Engineer: The target is a putative chaperone, possibly just one domain of it, with this sequence: MGVLQGLTAMYAITIYYDGTRNFQNIRPEYVEPVKKLAGEEYEDTTILNALNKKYITQQEFDETMAYKEAAAAQPQA

The starting design is an antibody Fv: VH: QVQLVQSGAEVKKPGASVKVSCKASGYDLAELRIHWVRQAPGQGLEWMGYINADANMIKYNEKFRGKATMTSDTSASTAYMELSSLRSDDTAVYYCARLVTNPNQEDYWGQGTTVTVSS VL: DIVMTQSPSTLSASVGDRVTITCKASQDIEEELAWYQQKPGKAPKLLISDASSLQSGVPSRFSGSGSGTEFTLTISSLQPDDFATYFCQQASDLKITFGQGTKLEIK

Here is the predicted structure of the unmutated complex.
């Protein structure tokens, strides 16, 4: 069940920054954790650049931005 | 079709610095993650870090933080690694590379740059 | 850091032999392991990615297996071109680490 945090981070970089992986060629259990990590940790411009370079689809962009918005809405402890 | 061509061998004295270049052709350097890997004489491979110029993202192996400085010039399609305060144990071959673990991609390595530090 | 330990450090073998090189990870890396071949004076060449996926142009006598923490590279019938040093490499986190290498020498 669990996912490796390091591999989640590597997949996020290779998808959003490099375009050398995509959501179809990583293990399915990593798909949502990767989008969540990117939404929470990456700048809007990074995620938008990934869309513009066609590294991610419009649907994947929207889902990533939803994670970003959800994180911004959470109160800090 | 991607080629990484590195600058020539360097002989340096302790305390000097050296800047190794890695010119990319056949692909846009801005879209490449360039890794630097060293290999001391008779030793294995040691990862030093990577740079992705488009993202202005740089990651160093902590062992080389403060020793190595990675930069790039996308207009010249060239990545750089500078080593400062050279010591004799910095003698090694330094490679730039595109490293992949995805079976649908190929790795690309520069030919290596030998840096020799001797008095 | 994830430590990659190869065994043996040196392996002497004859043409035609079946050889096996082992790589052990200090923690679970799933299948995020690559094997490289390096000949003297040359850059490494990727042979296998994702533990078992043979790269294009690599002879079918090379194979890889394993997951989690233990991985093997096998050469089913050693050829003269195969005498080289072999490295494993993990990329299951942001840091990349290599095994120390296995030198395959002619007997």
């Amino acid at each position: 069940m669990g996912v490796l945090q390091g591999l989640t981070a590597m997949y996020a970089i290779t998808i959003y920054y490099d375009g050398t992986r995509n959501f179809q060629n990583i293990r399915p259990e990593y798909v949502e954790p990767v989008k969540k990590l990117a939404g929470e940790e990456y700048e809007d411009t990074t995620i938008l650049n990934a869309l513009n370079k066609k590294y991610i689809t419009q649907q994947e962009f929207d889902e990533t931005m939803a994670y970003k918005e959800a994180a911004a809405a959470q109160p800090q402890a | 079709q991607v080629q990484l061509v590195q600058s020539g061998a360097e002989v340096k004295k302790p305390g000097a610095s050296v800047k190794v270049s890695c010119k990319a052709s056949g692909y846009d350097l801005a879209e490449l993650r360039i890794h630097w890997v060293r290999q001391a004489p008779g030793q294995g491979l040691e990862w030093m870090g990577y740079i992705n110029a488009d993202a202005n993202m740089i990651k160093y192996n902590e062992k080389f933080r403060g020793k190595a400085t990675m930069t790039s010039d996308t207009s010249a399609s060239t990545a750089y690694m500078e080593l400062s305060s050279l010591r004799s144990d910095d003698t090694a071959v330094y490679y730039c590379a595109r490293l992949v673990t995805n079976p649908n991609q190929e790795d690309y390595w520069g030919q290596g740059t030998t840096v020799t530090v001797s008095s | 850091d994830i430590v990659m330990t190869q065994s043996p450090s040196t392996l002497s073998a004859s043409v035609g032999d079946r050889v096996t090189i082992t790589c052990k990870a200090s923690q679970d890396i799933e299948e995020e392991l690559a094997w490289y071949q390096q000949k003297p004076g040359k850059a490494p060449k990727l042979l296998i990615s994702d533990a078992s996926s043979l790269q294009s142009g690599v002879p079918s006598r090379f194979s890889g297996s394993g997951s989690g923490t233990e991985f093997t590279l096998t050469i089913s019938s050693l050829q003269p071109d195969d005498f080289a040093t072999y490295f494993c490499q993990q990329a299951s986190d942001l840091k990349i680490t290599f095994g120390q290498g296995t030198k395959l020498e002619i007997k």

How does it sit on the target?

Analyst: Every structure and outcome here is computed, and none comes from measurement. H: and L: mark the binder's heavy and light chains, and target residues have no prefix. Numbering runs sequentially along each chain and follows no antibody scheme.

The heavy chain meets the helical residues I13, Y17 and D18. H:R33 forms a salt bridge with D18, H:N52 hydrogen-bonds to it, H:A55 and H:M57 lie against Y17, and H:M57 also reaches I13. H:D54 pairs with K53, while CDR-H3 contacts the loop residue T20.

In the light chain, CDR-L3 runs along G6, L7, A9, M10 and I13. L:E32 and L:D50 form salt bridges with R21, and L:E30 forms one with R27 while also touching L4 and hydrogen-bonding to Y30. This design is our first template, meaning the best so far, against which each mutant is judged.

Engineer: Give me a call on H:R33→W: keep, cut, or indifferent?

Analyst: Cut; predicted binding worsens. In CDR-H1, the arginine offers a positive charge to D18. Tryptophan still touches D18, hydrogen-bonds to it and adds contact with I13, but it cannot form the salt bridge. The extra nonpolar surface apparently does not repay the lost charge pairing.

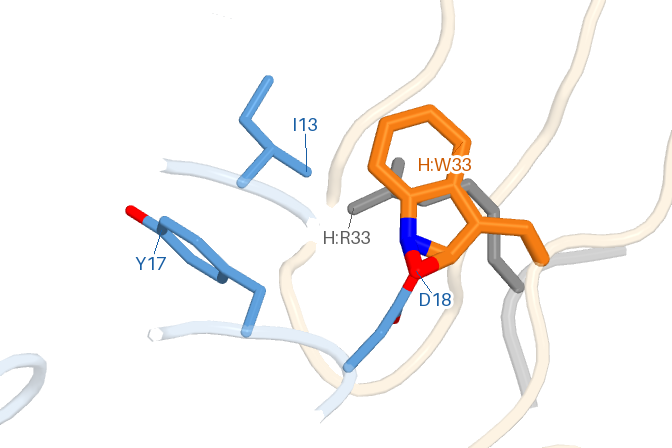
H:R33→W is shown with the old side chain in gray, the new one in orange, and target residues I13, Y17 and D18 in blue. Here and below, any dashes link polar atoms that lie close in one sampled model; the text counts only contacts that most of the models share.

Engineer: Claim: the L:D93→T mutant is predicted to bind better than the template. Agree or disagree?

Analyst: Disagree; it is predicted to bind worse. This CDR-L3 residue rests against G6 whether it is aspartate or threonine, so the contacts do not explain the drop.

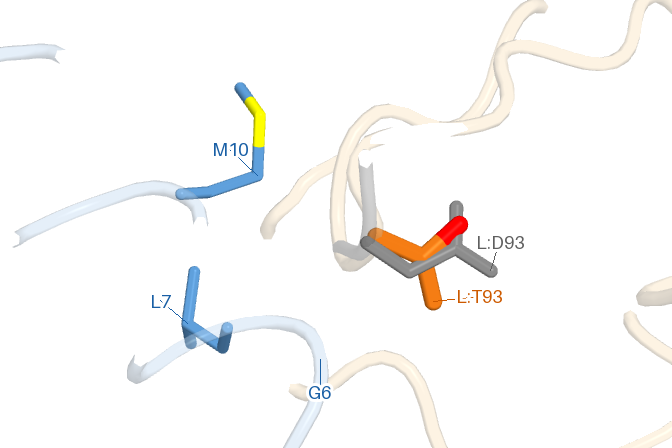
L:D93→T is shown with target residues G6, L7 and M10.

Engineer: Predict the direction in which L:L94→K shifts affinity for the target.

Analyst: Downward; predicted affinity drops sharply. The leucine in CDR-L3 sits against A9, M10 and I13, a hydrophobic patch on a helix. The lysine mutant cannot be placed reliably on the target, so its contacts are unknown. A likely cause is the cost of bringing a charged group out of water and onto a nonpolar surface.

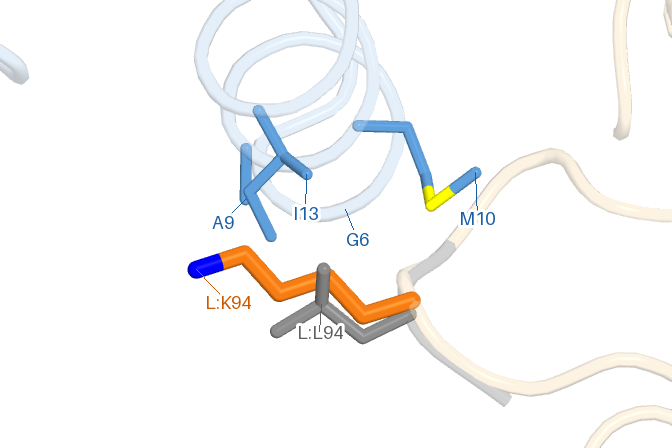
L:L94→K is overlaid on the template's pose, beside target residues G6, A9, M10 and I13.

Engineer: Claim: the H:E31→K mutant and the template are expected to bind about equally. True or false?

Analyst: True, about equally in the predictions. The CDR-H1 glutamate only grazes K53 and Y55, and lysine finds no lasting partner. Elsewhere, L:L94 loses touch with A9. Tolerating a charge reversal suggests that H:31 is peripheral. The template stays as it is.

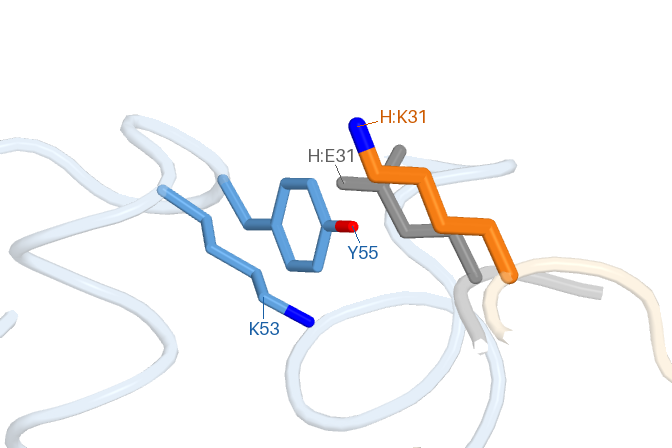
H:E31→K is shown with target residues K53 and Y55.

Engineer: Give me a call on H:N102→G: keep, cut, or indifferent?

Analyst: Keep; predicted binding improves, and this mutant becomes the template. The CDR-H3 asparagine hydrogen-bonds to the backbone of T20, whereas glycine only brushes T20 and R21. However, the neighboring H:P103 gains contact with N25, while L:L94 slips away from A9. Glycine allows backbone angles that other residues disfavor, so it may let CDR-H3 settle against the target's loop in a way that outweighs the lost bond.

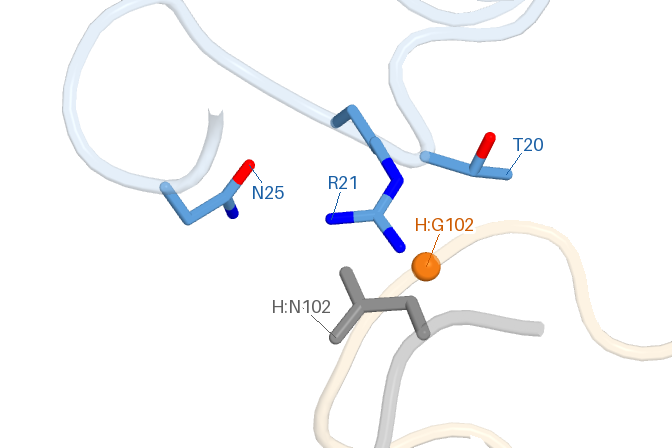
H:N102→G is shown with target residues T20, R21 and N25.

Engineer: Claim: the L:S92→I mutant is predicted to bind better than the template. Agree or disagree?

Analyst: Agree, it is predicted to bind better, and the substitution joins H:N102→G in the template. With serine, this CDR-L3 position makes a main-chain hydrogen bond to the backbone of L7. Isoleucine instead nestles against G6 and L7, a surface suited to a nonpolar side chain.

The surroundings shift too. L:D28 meets L4, L:A91 meets M10, and the backbones of L:D93 and G6 form a hydrogen bond, though H:M57 leaves I13. The gain plausibly reflects both the added hydrophobic contact and a closer seating of the light chain.

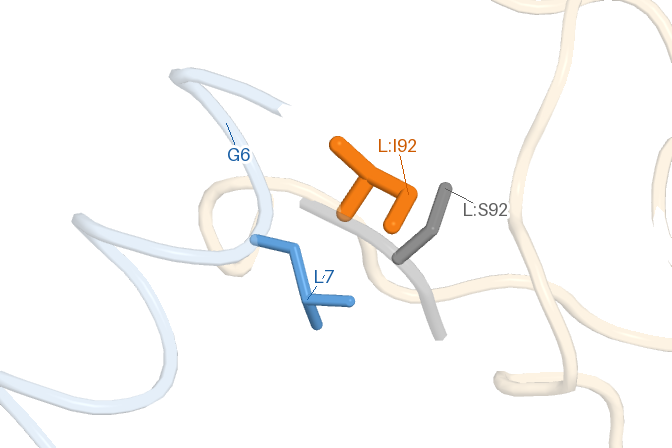
L:S92→I is shown with target residues G6 and L7.

Engineer: On this template, predict the direction in which L:D93→T shifts affinity.

Analyst: Downward; predicted affinity drops, this time by a large margin. Threonine touches G6, but the backbone hydrogen bond is gone. So are the contacts of L:D28 with L4, L:E30 with L7 and L:A91 with M10. Threonine branches close to the main chain and may favor a different loop shape. That could hurt in either template, and cost more here, where more of the fit seems to depend on that shape.

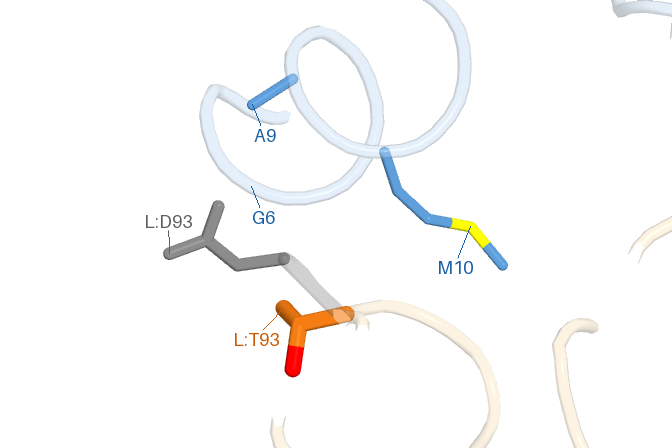
L:D93→T is shown with target residues G6, A9 and M10.

Engineer: Claim: the H:N52→K mutant and the template are expected to bind about equally. True or false?

Analyst: False; the mutant is predicted to bind better, and it becomes the template. In CDR-H2, asparagine offers D18 a neutral hydrogen bond. Lysine lies along Y17 and D18, forms a salt bridge with D18 and hydrogen-bonds to the backbone of Y17. H:E31 also gains a salt bridge with K53. A long, positively charged side chain seems well matched to this acidic spot on the helix.

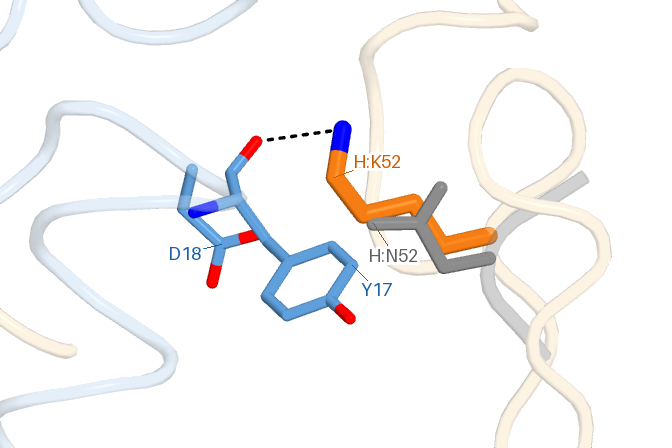
H:N52→K is shown with target residues Y17 and D18.

Engineer: Give me a call on H:K52→G: keep, cut, or indifferent?

Analyst: Cut; computed binding worsens. Glycine retains none of the lysine's interactions with Y17 and D18. H:D54 also loses its salt bridge with K53, and H:A55 comes away from Y17. The side chain at H:52 probably helps hold the rest of CDR-H2 in place.

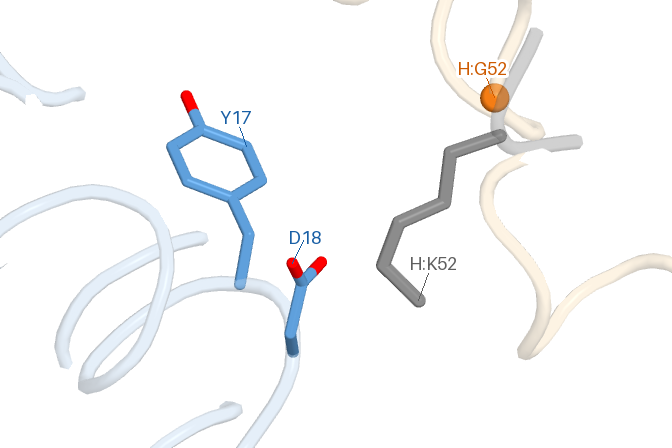
H:K52→G is shown with target residues Y17 and D18.

Engineer: Claim: the L:L94→A mutant is predicted to bind better than the template. Agree or disagree?

Analyst: Disagree; its modelled binding is worse. Leucine fits against M10 and I13, which alanine scarcely reaches. L:E30 also ends up near the target's E29, an unfavorable meeting of negative charges. Taken with the lysine mutant, this suggests that L:94 needs both nonpolar character and enough bulk to cover the patch.

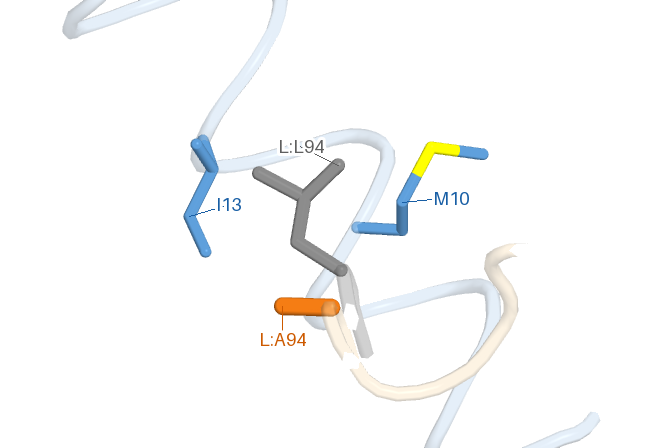
L:L94→A is shown with target residues M10 and I13.

Engineer: Predict the direction in which H:K52→Y shifts affinity for the target.

Analyst: Downward; affinity is expected to drop. Tyrosine preserves the contact with Y17 and the hydrogen bond to its backbone, but it neither touches D18 nor pairs with its charge. That points to D18 as an important part of what lysine contributes.

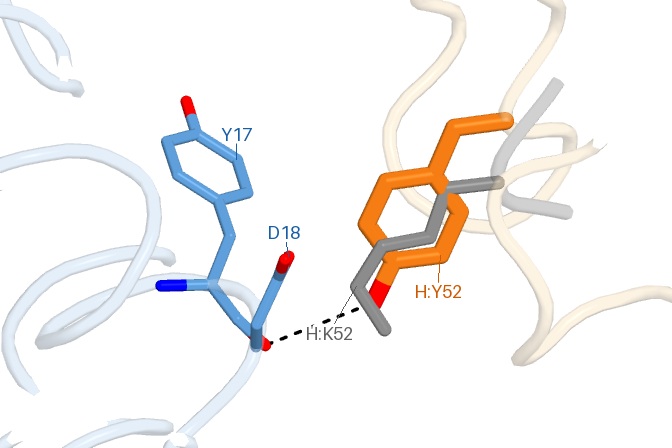
H:K52→Y is shown with target residues Y17 and D18.

Engineer: Claim: the H:T101→S mutant and the template are expected to bind about equally. True or false?

Analyst: True; computed binding is about equal. Both residues give this CDR-H3 position a hydrogen bond to T20 and a backbone hydrogen bond to R21. Serine, lacking the methyl group, gives up contact with T14, and H:K52 loses its bond to the Y17 backbone. Those interactions appear dispensable here. The template keeps threonine.

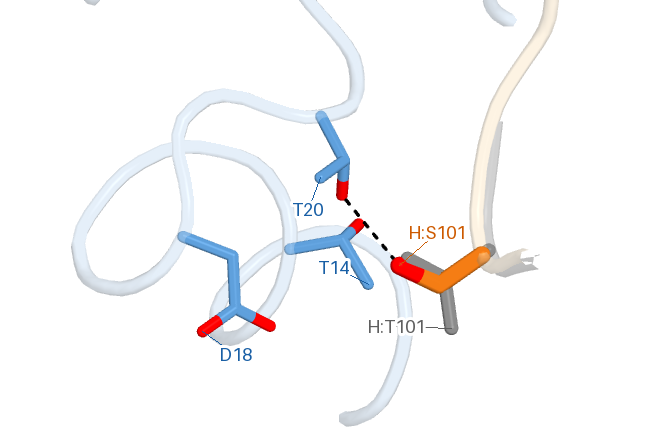
H:T101→S is shown with target residues T14, D18 and T20.

Engineer: Give me a call on H:E31→S: keep, cut, or indifferent?

Analyst: Indifferent; predicted binding is flat, so glutamate stays. In this template it forms a salt bridge with K53, while serine makes no persistent contact. An ion pair at the rim of an interface may gain little over leaving both charges in water, which would also fit the earlier tolerance of lysine here.

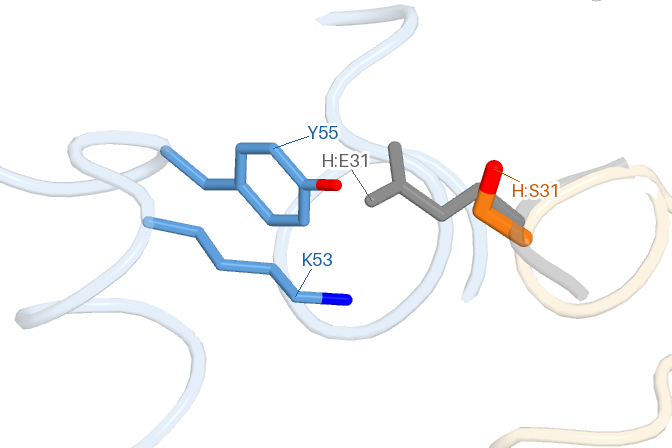
H:E31→S is shown with target residues K53 and Y55.

Engineer: Claim: the H:T101→D mutant is predicted to bind better than the template. Agree or disagree?

Analyst: Disagree; the prediction is about equal, and the template is unchanged. Aspartate keeps the T14 contact and the hydrogen bonds to T20 and R21, and it lies more closely against T20. It also brings a negative charge near D18, and H:P103 loses contact with R21. These effects may offset one another. As with serine, the preserved hydrogen bonds may be what matters most.

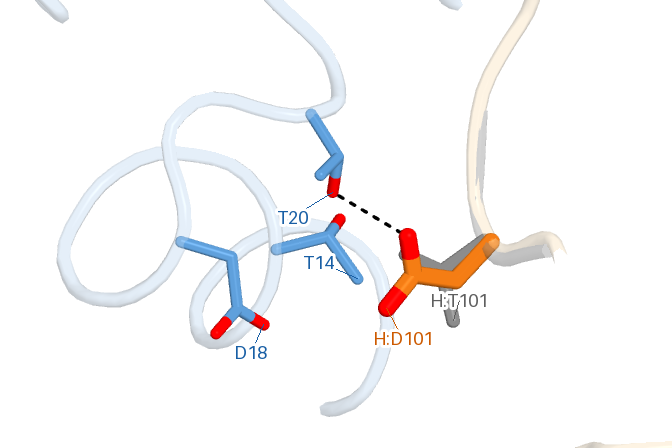
H:T101→D is shown with target residues T14, D18 and T20.

Engineer: Predict the direction in which L:A91→Y shifts affinity for the target.

Analyst: Downward; modelled affinity falls. The CDR-L3 alanine tucks against M10, yet the much larger tyrosine only skims it. H:Q105 gains a hydrogen bond to the T20 backbone, but H:P103 loses contact with R21, L:E30 no longer rests against Y30, and L:I92 leaves G6. The ring probably lacks room and pushes the nearby loops out of position.

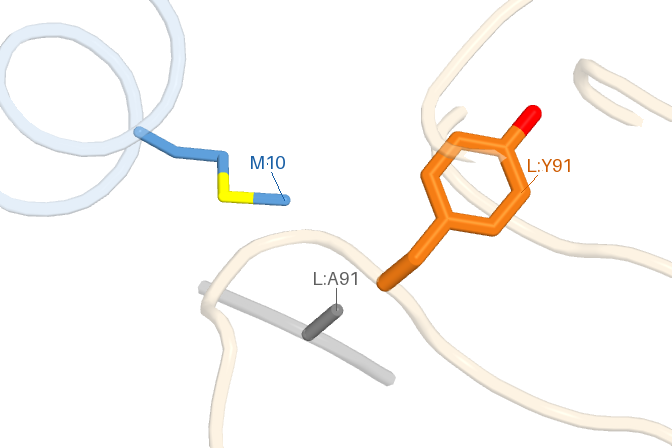
L:A91→Y is shown with target residue M10.

Engineer: Which design comes out best overall?

Analyst: The one carrying H:N52→K + H:N102→G + L:S92→I. It is predicted to bind far better than the starting design, and its interface is modelled with confidence. Its sequence is: VH: QVQLVQSGAEVKKPGASVKVSCKASGYDLAELRIHWVRQAPGQGLEWMGYIKADANMIKYNEKFRGKATMTSDTSASTAYMELSSLRSDDTAVYYCARLVTGPNQEDYWGQGTTVTVSS VL: DIVMTQSPSTLSASVGDRVTITCKASQDIEEELAWYQQKPGKAPKLLISDASSLQSGVPSRFSGSGSGTEFTLTISSLQPDDFATYFCQQAIDLKITFGQGTKLEIK

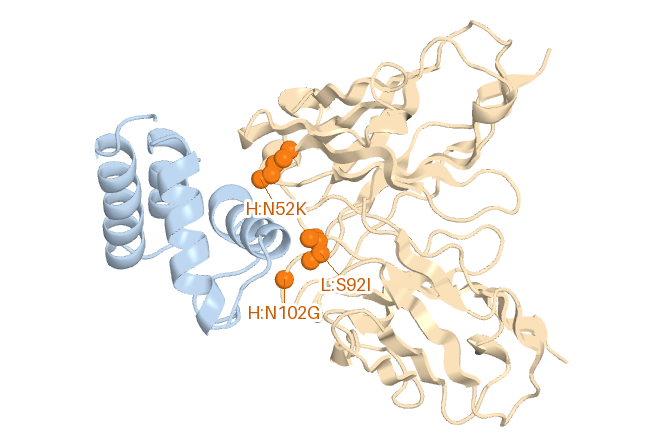
The whole final complex is shown with the target in pale blue, the binder in pale orange, and the side chains that differ from the start as orange spheres.

Engineer: So what does this target want from a binder?

Analyst: The predictions favor positive charge around D18, supplied by H:R33 and H:K52. Along the nonpolar helical surface, they favor aliphatic side chains sized to fit: L:I92 against G6 and L7, L:L94 against M10 and I13, and the small L:A91 beside M10. They also prefer aspartate to threonine at L:93 and glycine to asparagine at H:102, probably for the loop shapes these allow.

Acidic residues face the target's basic ones, with L:E30 at R27, L:E32 and L:D50 at R21, and H:D54 at K53, though no mutant tests them directly. There is latitude at H:31, and at H:101 among small polar residues that preserve its hydrogen bonds.

The predictions argue against trading the D18 salt bridges for aromatic rings, removing the side chain at H:52, charging or shrinking L:94, and placing threonine at L:93 or a bulky ring at L:91.